# Recognition of a Rieske domain protein by a nanobody

The target is a Rieske domain-containing protein from Alphaproteobacteria.

Target sequence: MNTDAASYIPLLPLADMPDGSVLAVEAAGRSIMLCHFEGRIHALDNMCSHAQEPLACGRMRLGWIACPAHGARFDLETGEALTGPASDPIATYAVRVVDGMIEVAI

Starting nanobody, numbered sequentially along the chain: EVQLVESGGGLVKPGGSLRLSCAASGFTISDYAMAWFRQAPGKEREFVSAISRGGSIYYADSVKGRFTISRDNAKNSLYLQMNSLRAEDTAVYYCAAFRVTELRRVEIYWGQGTLVTVSS

The predicted pose of the binder on its target:
Amino acid sequence: MNTDAASYIPLLPLADMPDGSVLAVEAAGRSIMLCHFEGRIHALDNMCSHAQEPLACGRMRLGWIACPAHGARFDLETGEALTGPASDPIATYAVRVVDGMIEVAI
Amino acid sequence: EVQLVESGGGLVKPGGSLRLSCAASGFTISDYAMAWFRQAPGKEREFVSAISRGGSIYYADSVKGRFTISRDNAKNSLYLQMNSLRAEDTAVYYCAAFRVTELRRVEIYWGQGTLVTVSS
């Protein structure tokens, strides 16, 4: 993106995503998983790289999200697969909160 | 069936005021975050204002002090009072509702939009 400062997309109010929650949102034709963990919002692809399953219904703990199909764990900050059966990372996206709105750069 | 219908748009001179309404049906607006967005010709849709489920209110910097969002739960309606209008406020204004499903997916419901034109 050549206009990176202007590429953030508003998604939903922070107040509607409590700490500890995980939600999927459609943005720019992609399914984005938002994770509110320990006071920070993370944005990642909502697709397990192994099972092709949405991740947002998975279990979030200790800085990772586990795929609901086979339990592959992905690091919230980097998208890297931390456990098998997944081996490929998932994409992460820059995220910010502006005027109380969660925004993501895609 | 969820439906959002905006009204109240029109032609207004700079410095004027308009009040937009968004009538909701098929759901109770107090259960959802509600927002206004706008889209000027040739531009991306941009955030204007939101009210959270809990009643917290947010504004884009470009409209703070001029626009006021409110909702009337008895009428199941969302409003945007727009004062001190400027030419750059010309856009189609959209009402949006943010529903979180049982599958943790955010569904965004959009109205069809109402046109606001600010011109001398």
């Amino acid at each position: 993106m050549n206009t990176d400062a202007a590429s953030y997309i508003p998604l939903l109010p922070l107040a509607d995503m409590p700490d500890g929650s995980v939600l999927a949102v459609e943005a720019a034709g992609r399914s984005i998983m938002l994770c509110h963990f320990e006071g920070r919002i993370h944005a990642l692809d909502n697709m397990c790289s192994h099972a092709q399953e949405p991740l947002a219904c998975g279990r979030m703990r200790l800085g990772w999200i586990a795929c609901p199909a086979h339990g592959a764990r992905f690091d919230l900050e980097t998208g890297e697969a931390l456990t098998g059966p997944a081996s490929d990372p998932i994409a992460t996206y820059a995220v910010r909160v502006v005027d109380g709105m969660i925004e993501v750069a895609i | 069936e969820v439906q959002l219908v905006e009204s109240g748009g029109g032609l207004v001179k700079p410095g004027g005021s308009l009040r937009l309404s968004c009538a909701a049906s098929g759901f109770t607006i107090s259960d959802y975050a509600m927002a206004w967005f706008r889209q000027a010709p040739g531009k991306e849709r941009e955030f204007v204002s939101a009210i959270s489920r809990g009643g917290s209110i947010y504004y884009a910097d470009s409209v703070k002090g001029r626009f006021t969002i409110s909702r009337d739960n008895a009428k199941n309606s969302l409003y945007l009072q727009m004062n001190s209008l400027r030419a750059e406020d010309t856009a189609v204004y959209y009402c949006a509702a943010f529903r979180v499903t049982e599958l943790r997916r955010v569904e965004i419901y959009w109205g069809q939009g109402t046109l606001v034109t600010v011109s001398s």

All structures and effects described here are computational predictions, and none has been confirmed by experiment.

## S52T + Y58R + R104M + R105I

In the binder's CDR2, S52 grazes target A15 and D16, while Y58 rests on target D99 and G100. In CDR3, R105 brushes target A24. R104 lies against target L23 and C57, pairs backbones with A24 and hydrogen-bonds to the backbone of A56 and G58.

Predicted affinity decreases sharply, and the mutant has no reliable binding geometry. No single change can be blamed. The starting design remains the incumbent, on which each mutant is built until one surpasses it.

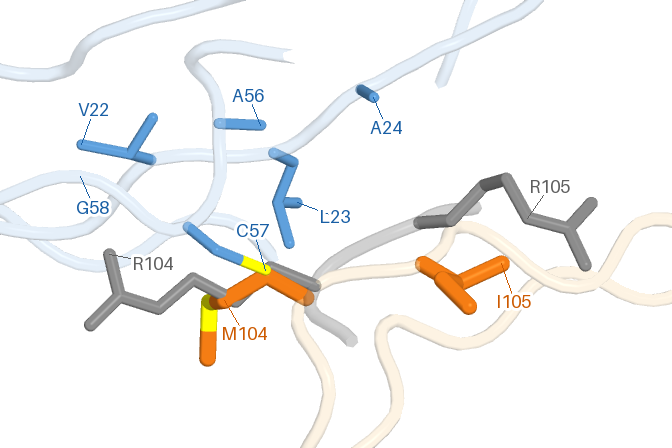
R104M and R105I are overlaid on the incumbent's pose near target L23, A24 and C57, with old side chains gray, new ones orange and target residues blue. Throughout, dashed lines are the polar contacts of just the one model drawn; the description keeps to bonds found in a majority of the models.

## R104W

Tryptophan replaces the binder arginine that reaches target A56, C57 and G58. The result is a large decrease in predicted affinity, with no dependable placement. A rigid indole probably cannot reproduce arginine's flexible reach or its hydrogen bonding to backbone carbonyls.

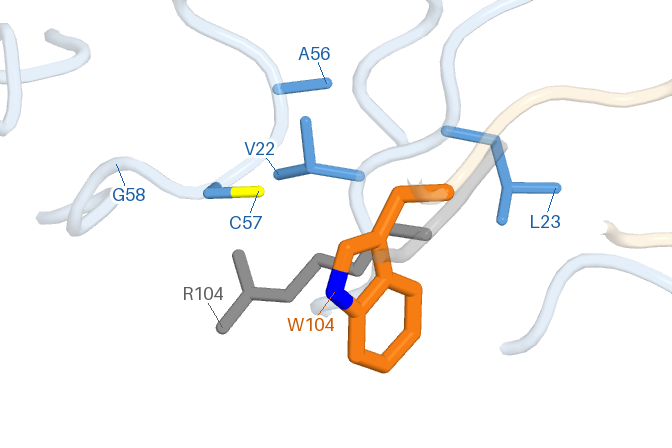
R104W is shown beside target L23, A56, C57 and G58.

## S52Y

Binder S52, in marginal contact with target A15 and D16, becomes tyrosine. Predicted affinity decreases steeply, and the complex is no longer well defined. A light contact need not mean spare room, and the ring may simply be too large.

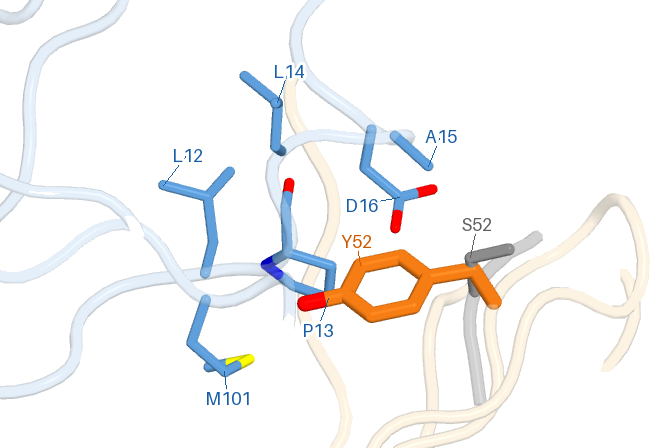
S52Y is superimposed on the incumbent's pose near target P13, A15 and D16.

## Y58N + F98Y + E102Y + R104Y

Binder Y58 meets target D99 and G100, F98 lies on target L11 and L12, and R104 bridges target L23 and C57. Binder E102 has no lasting partner. Together the changes greatly decrease predicted affinity and leave the docking uncertain. Losing R104 is a plausible cause, though it is not isolated here.

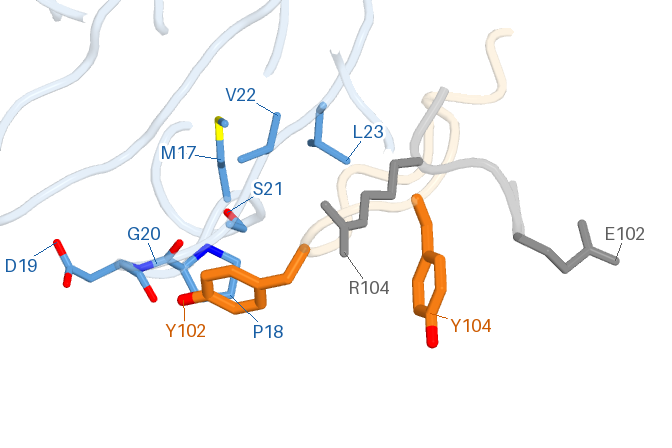
R104Y and E102Y are overlaid on the incumbent's pose beside target M17 through L23.

## R104S

Serine shortens binder R104, whose side chain extends to the target backbone at A56 and G58. Predicted affinity decreases, though less severely than with tryptophan, and no trustworthy arrangement emerges. Since both small and large replacements lose ground, arginine's own chemistry appears to matter.

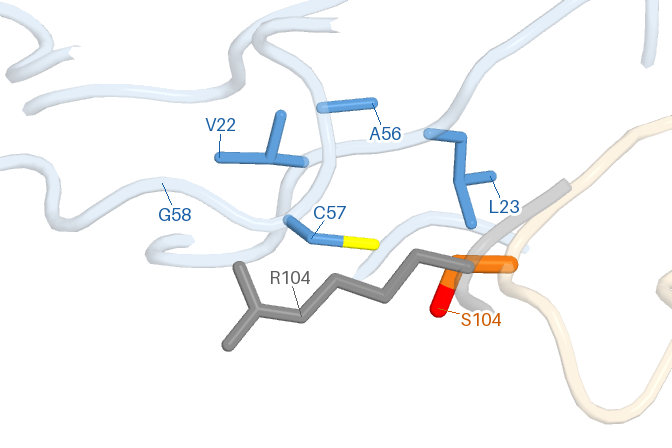
R104S appears with target L23, A56, C57 and G58.

## A33L + V106I

Binder A33, in CDR1, sits against target P13. Binder V106 touches target L23 and V25 and pairs backbones with A24. Enlarging both brings a steep decrease in predicted affinity. Crowding at either site is conceivable, but the modelled complex is too uncertain to locate it.

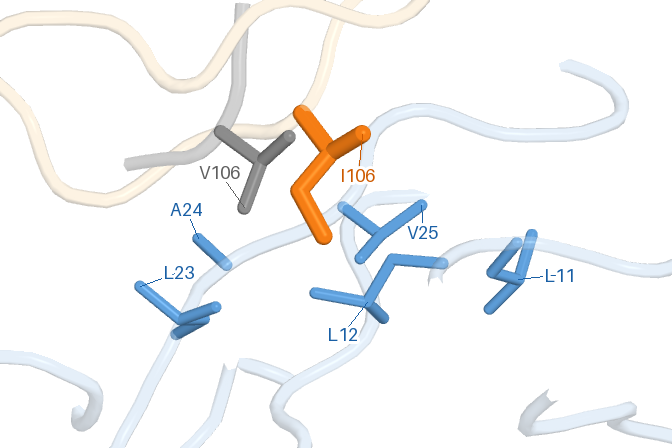
V106I is shown among target L12, L23, A24 and V25.

## A33K

Only the binder alanine facing target P13 changes, to lysine. Predicted affinity decreases strongly, and the binder finds no settled position. A methyl group suits proline's nonpolar ring, whereas a long, charged chain probably lacks both room and water there.

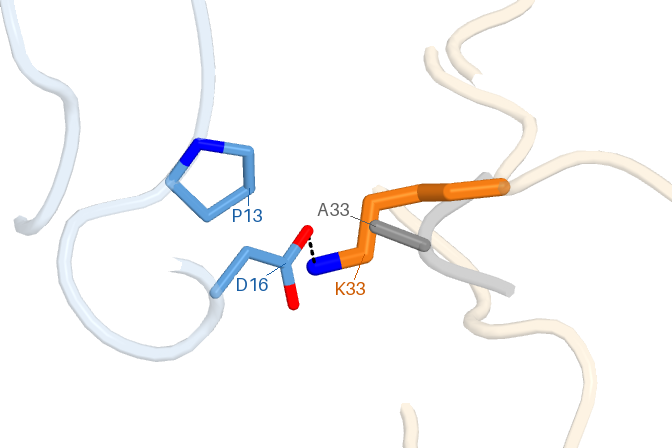
A33K is drawn with target P13 and D16.

## A33L + Y58N + R104Y + R105E

These changes alter the binder's contacts with target P13 (from A33), D99 and G100 (from Y58), L23 and C57 (from R104) and, faintly, A24 (from R105). A large decrease in predicted affinity follows, without a credible docking. A33L and R104Y have each appeared in losing combinations, but their effects remain entangled.

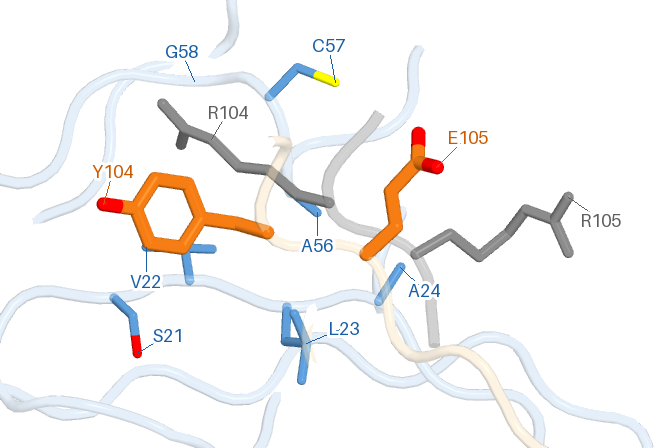
R104Y and R105E appear near target V22, L23, A24 and C57.

## S52K

Lysine replaces binder S52, which just reaches target A15 and the acidic D16. Predicted affinity decreases sharply. No salt bridge can be established from the ill-defined complex. As with tyrosine, size is the likely obstacle, and a complementary charge nearby does not make up for it.

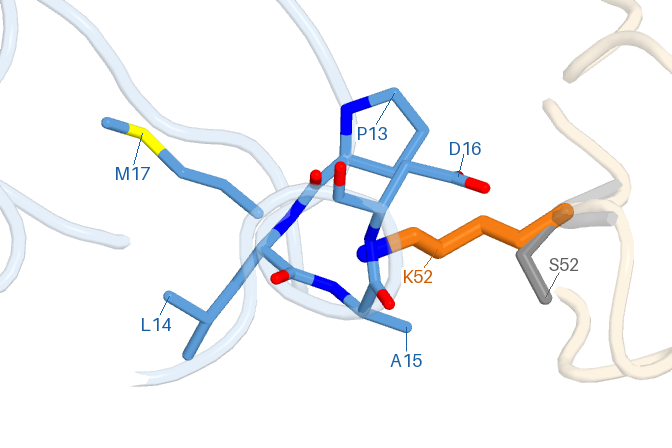
S52K is placed on the incumbent's pose beside target P13, A15 and D16.

## A50K

Binder A50, in CDR2, skims target P13 and M101. With lysine here, predicted affinity decreases greatly and the binding mode becomes unclear. As at binder position 33, forcing a long, charged side chain against nonpolar neighbours is probably costly.

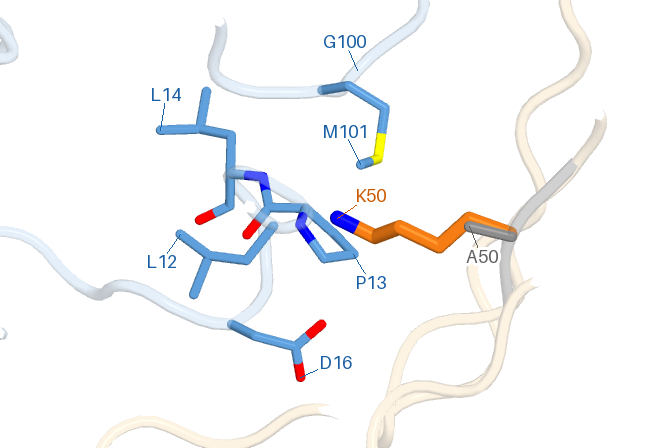
A50K is overlaid on the incumbent's pose near target P13 and M101.

## R99H

Histidine replaces binder R99, a CDR3 residue with no persistent target contact. Predicted affinity increases, and this mutant becomes the incumbent. H99 has no steady partner either, so the contacts do not explain the gain. An indirect effect on loop shape is possible.

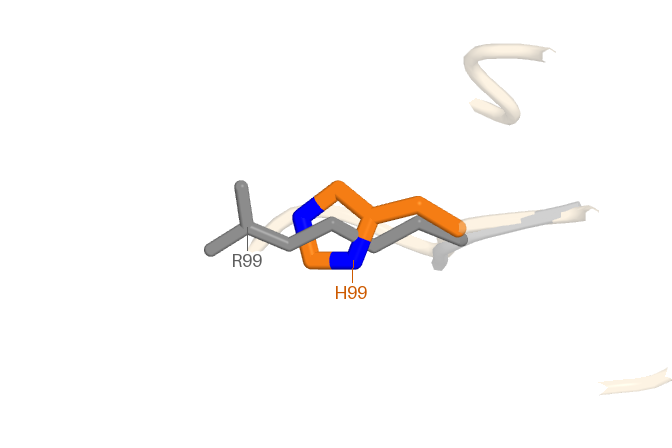
R99H is shown with no target residue close enough to draw.

## S52Y + V100I + R104Y + R105V

Binder V100 and R104 both lean on target L23, while S52 lightly meets target A15 and D16, and R105 grazes target A24. Against the new incumbent, predicted affinity decreases steeply, with no reliable orientation. S52Y was very damaging alone in the starting design and could mask a useful companion.

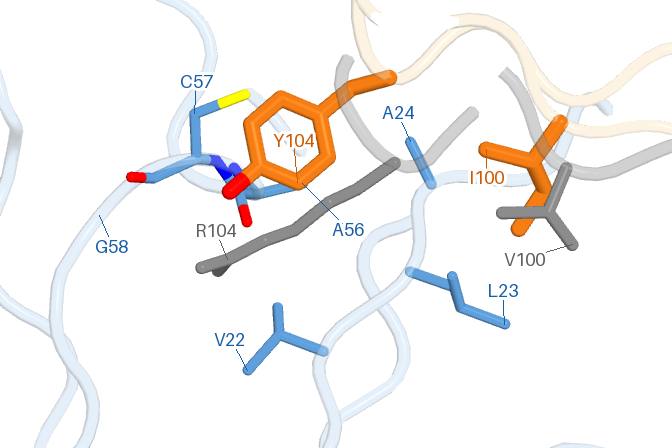
R104Y and V100I are superimposed on the incumbent's pose near target L23, A24 and C57.

## R53K + Y58N + V100I + R105T

In the incumbent, binder R53 makes a backbone hydrogen bond and a salt bridge with target D16, and Y58 covers target A15, D99 and G100. Binder V100 touches target L23, and R105 brushes target A24.

The combination increases predicted affinity, and all four changes are carried forward. K53 keeps the hydrogen bond without the salt bridge, N58 retains target D99 and G100, and I100 and T105 keep their predecessors' partners. Isoleucine may cover target L23 more fully, although the gain cannot be assigned to one change.

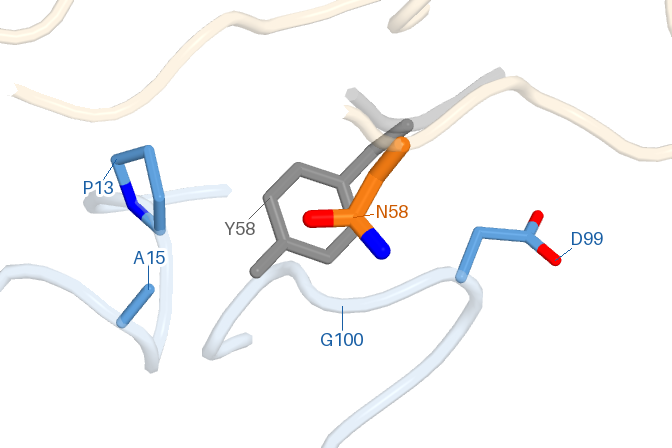
Y58N is drawn beside target A15, D99 and G100.

## K53H + V106I

Binder K53 has a backbone hydrogen bond to target D16, and V106 lies along target L23, A24 and V25. Predicted affinity increases again, making this mutant the incumbent.

H53 preserves the bond, and I106 adds target L12 to valine's contacts. Elsewhere, binder S52 settles on target P13, G54 gains a backbone hydrogen bond to target D16, and F98 reaches target M101. Binder R104 gives up its bond to target A56 and its contact with C57. A subtle reseating may explain the gain, with neither change isolated. In hindsight, A33L looks the likelier liability in A33L + V106I.

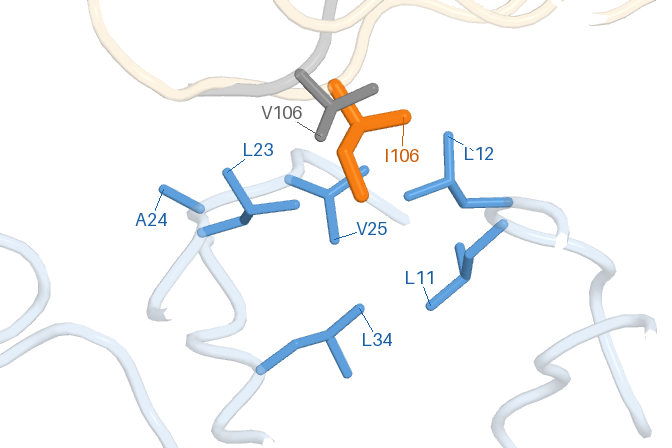
V106I is shown with target L12, L23, V25 and L34.

## G54R + F98Q

Binder G54 bonds through its backbone to target D16, and F98 now spans target P10 through P13 as well as M101. Predicted affinity shows a large decrease, and no convincing complex forms. Glutamine is probably a poor substitute for a ring on this nonpolar patch, while arginine may disturb a turn suited to glycine.

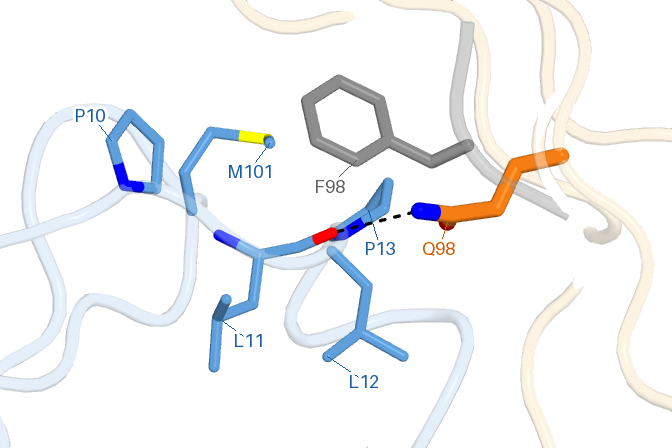
F98Q appears among target P10, L11, L12, P13 and M101.

## I108P

Proline replaces binder I108, which rests on target L11. Predicted affinity decreases sharply, although the binder still docks. P108 only grazes target P10. Binder F98 also loses target P13, and both I100 and R104 lose target L23. Proline restricts the backbone and lacks an amide hydrogen, so these scattered losses suggest a distorted CDR3.

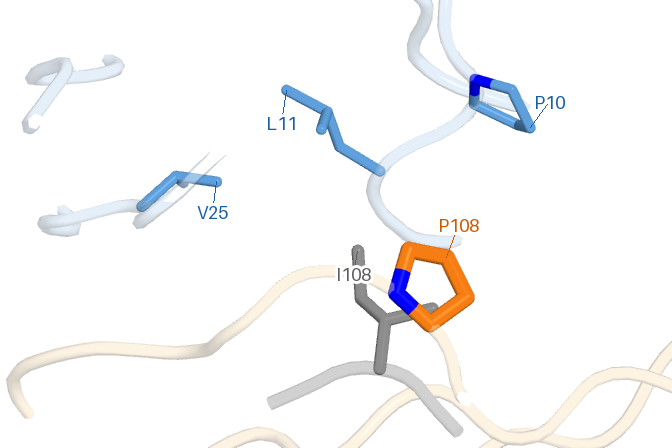
I108P is shown near target P10, L11 and V25.

## F98L + I100L + R104Y + T105Y

Binder F98 covers the patch around target L11, I100 touches target L12 and L23, and R104 and T105 run along target L23 and A24. Changing all four greatly decreases predicted affinity and leaves the contacts unresolved. The leucines preserve nonpolar character but alter shape, which may matter, as may either tyrosine's bulk.

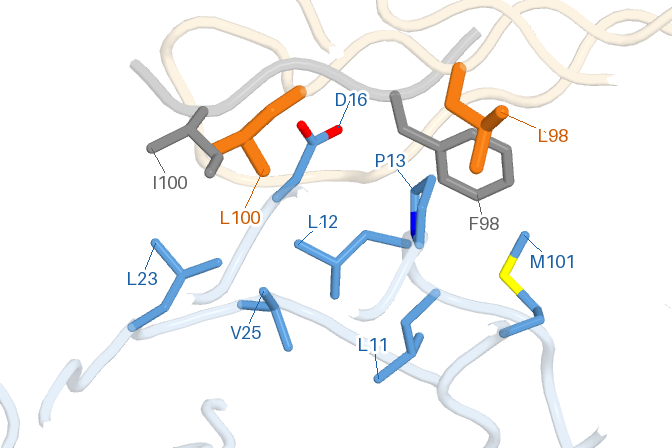
F98L and I100L are drawn with target L11, L12, P13 and L23.

## H53A + H99R + R104Y + I106V

Binder H53 bonds to target D16, H99 lacks a steady partner, and R104 and I106 both touch target L23 and pair with A24. The decrease in predicted affinity is large.

All four positions keep their contact patterns, with V106 even reaching target L12. The losses lie elsewhere: binder S52 leaves target P13, G54 loses its bond to target D16, and T105 leaves target A24. Reversing the favorable R99H may contribute, but the changes cannot be separated.

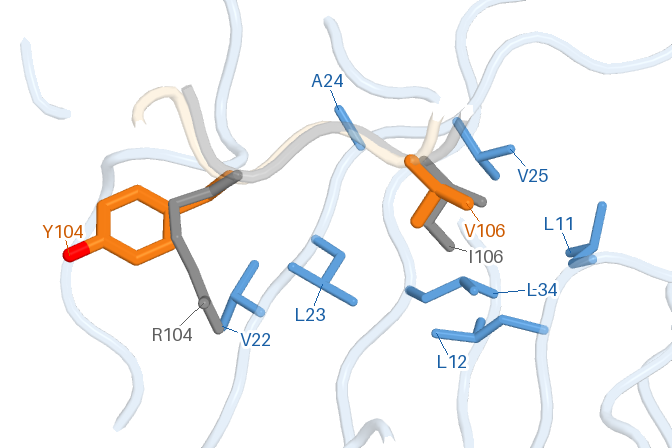
I106V and R104Y appear beside target L12, L23, A24 and V25.

## H53Y + F98I + R104V + I108M

Binder H53 engages target D16, F98 and I108 share target L11, and R104 lies along target L23 and A24. Predicted affinity decreases steeply, with no dependable pose to inspect. Removing the broad F98 ring or replacing R104 could be responsible, though neither is isolated here.

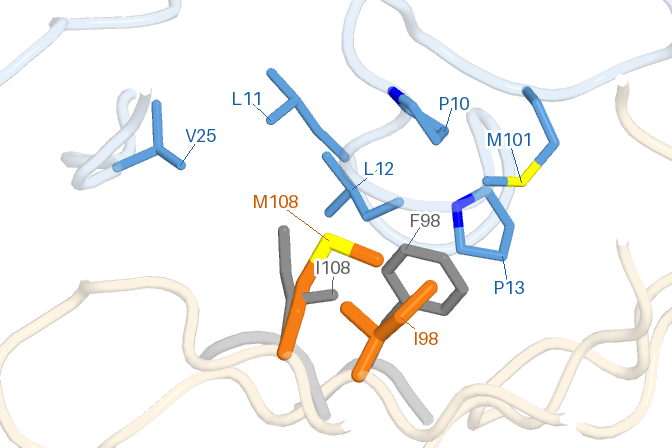
F98I and I108M are shown near target P10, L11, L12 and M101.

## What the predictions favor

The best design carries R53H + Y58N + R99H + V100I + R105T + V106I. Its modelled interface is well defined, and its predicted affinity is far above that of the start.

Its sequence is: EVQLVESGGGLVKPGGSLRLSCAASGFTISDYAMAWFRQAPGKEREFVSAISHGGSINYADSVKGRFTISRDNAKNSLYLQMNSLRAEDTAVYYCAAFHITELRTIEIYWGQGTLVTVSS

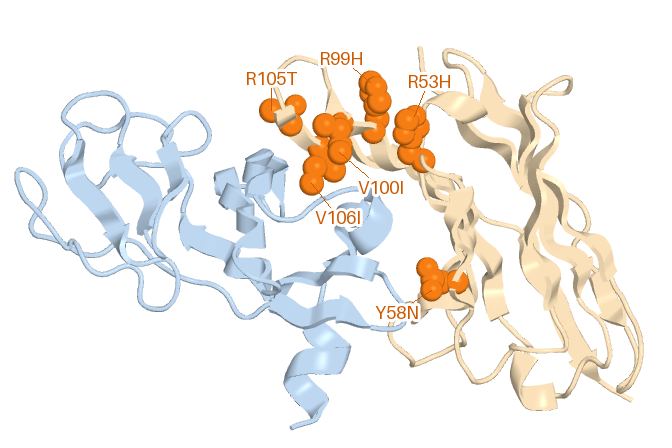
The whole complex shows the target in pale blue and the binder in pale orange, with side chains that differ from the start as orange spheres.

The predictions favor a binder that covers the target's nonpolar strands, at P10 through P13 and L23 through V25. An aromatic F98 lies at the centre, with branched aliphatic side chains at binder positions 100, 106 and 108. Framework aromatics complete the cover, F37 and W110 on target P10 and F47 on target D99 and M101. Every mutant lacking F98 fares much worse, although each also carries other changes.

Polar recognition relies mainly on the backbone. Binder positions 104 and 106 pair with target A24, and positions 53 and 54 bond to target D16, where a salt bridge appears dispensable. Arginine remains the preferred residue at binder position 104, even though its contacts around target C57 do not persist. Histidine is favored over arginine at binder position 99, for reasons the contacts do not reveal.

Binder positions 33, 50 and 52, around target P13, are best kept small. The predictions argue against bulky or charged side chains there, against replacing R104, and against proline at position 108.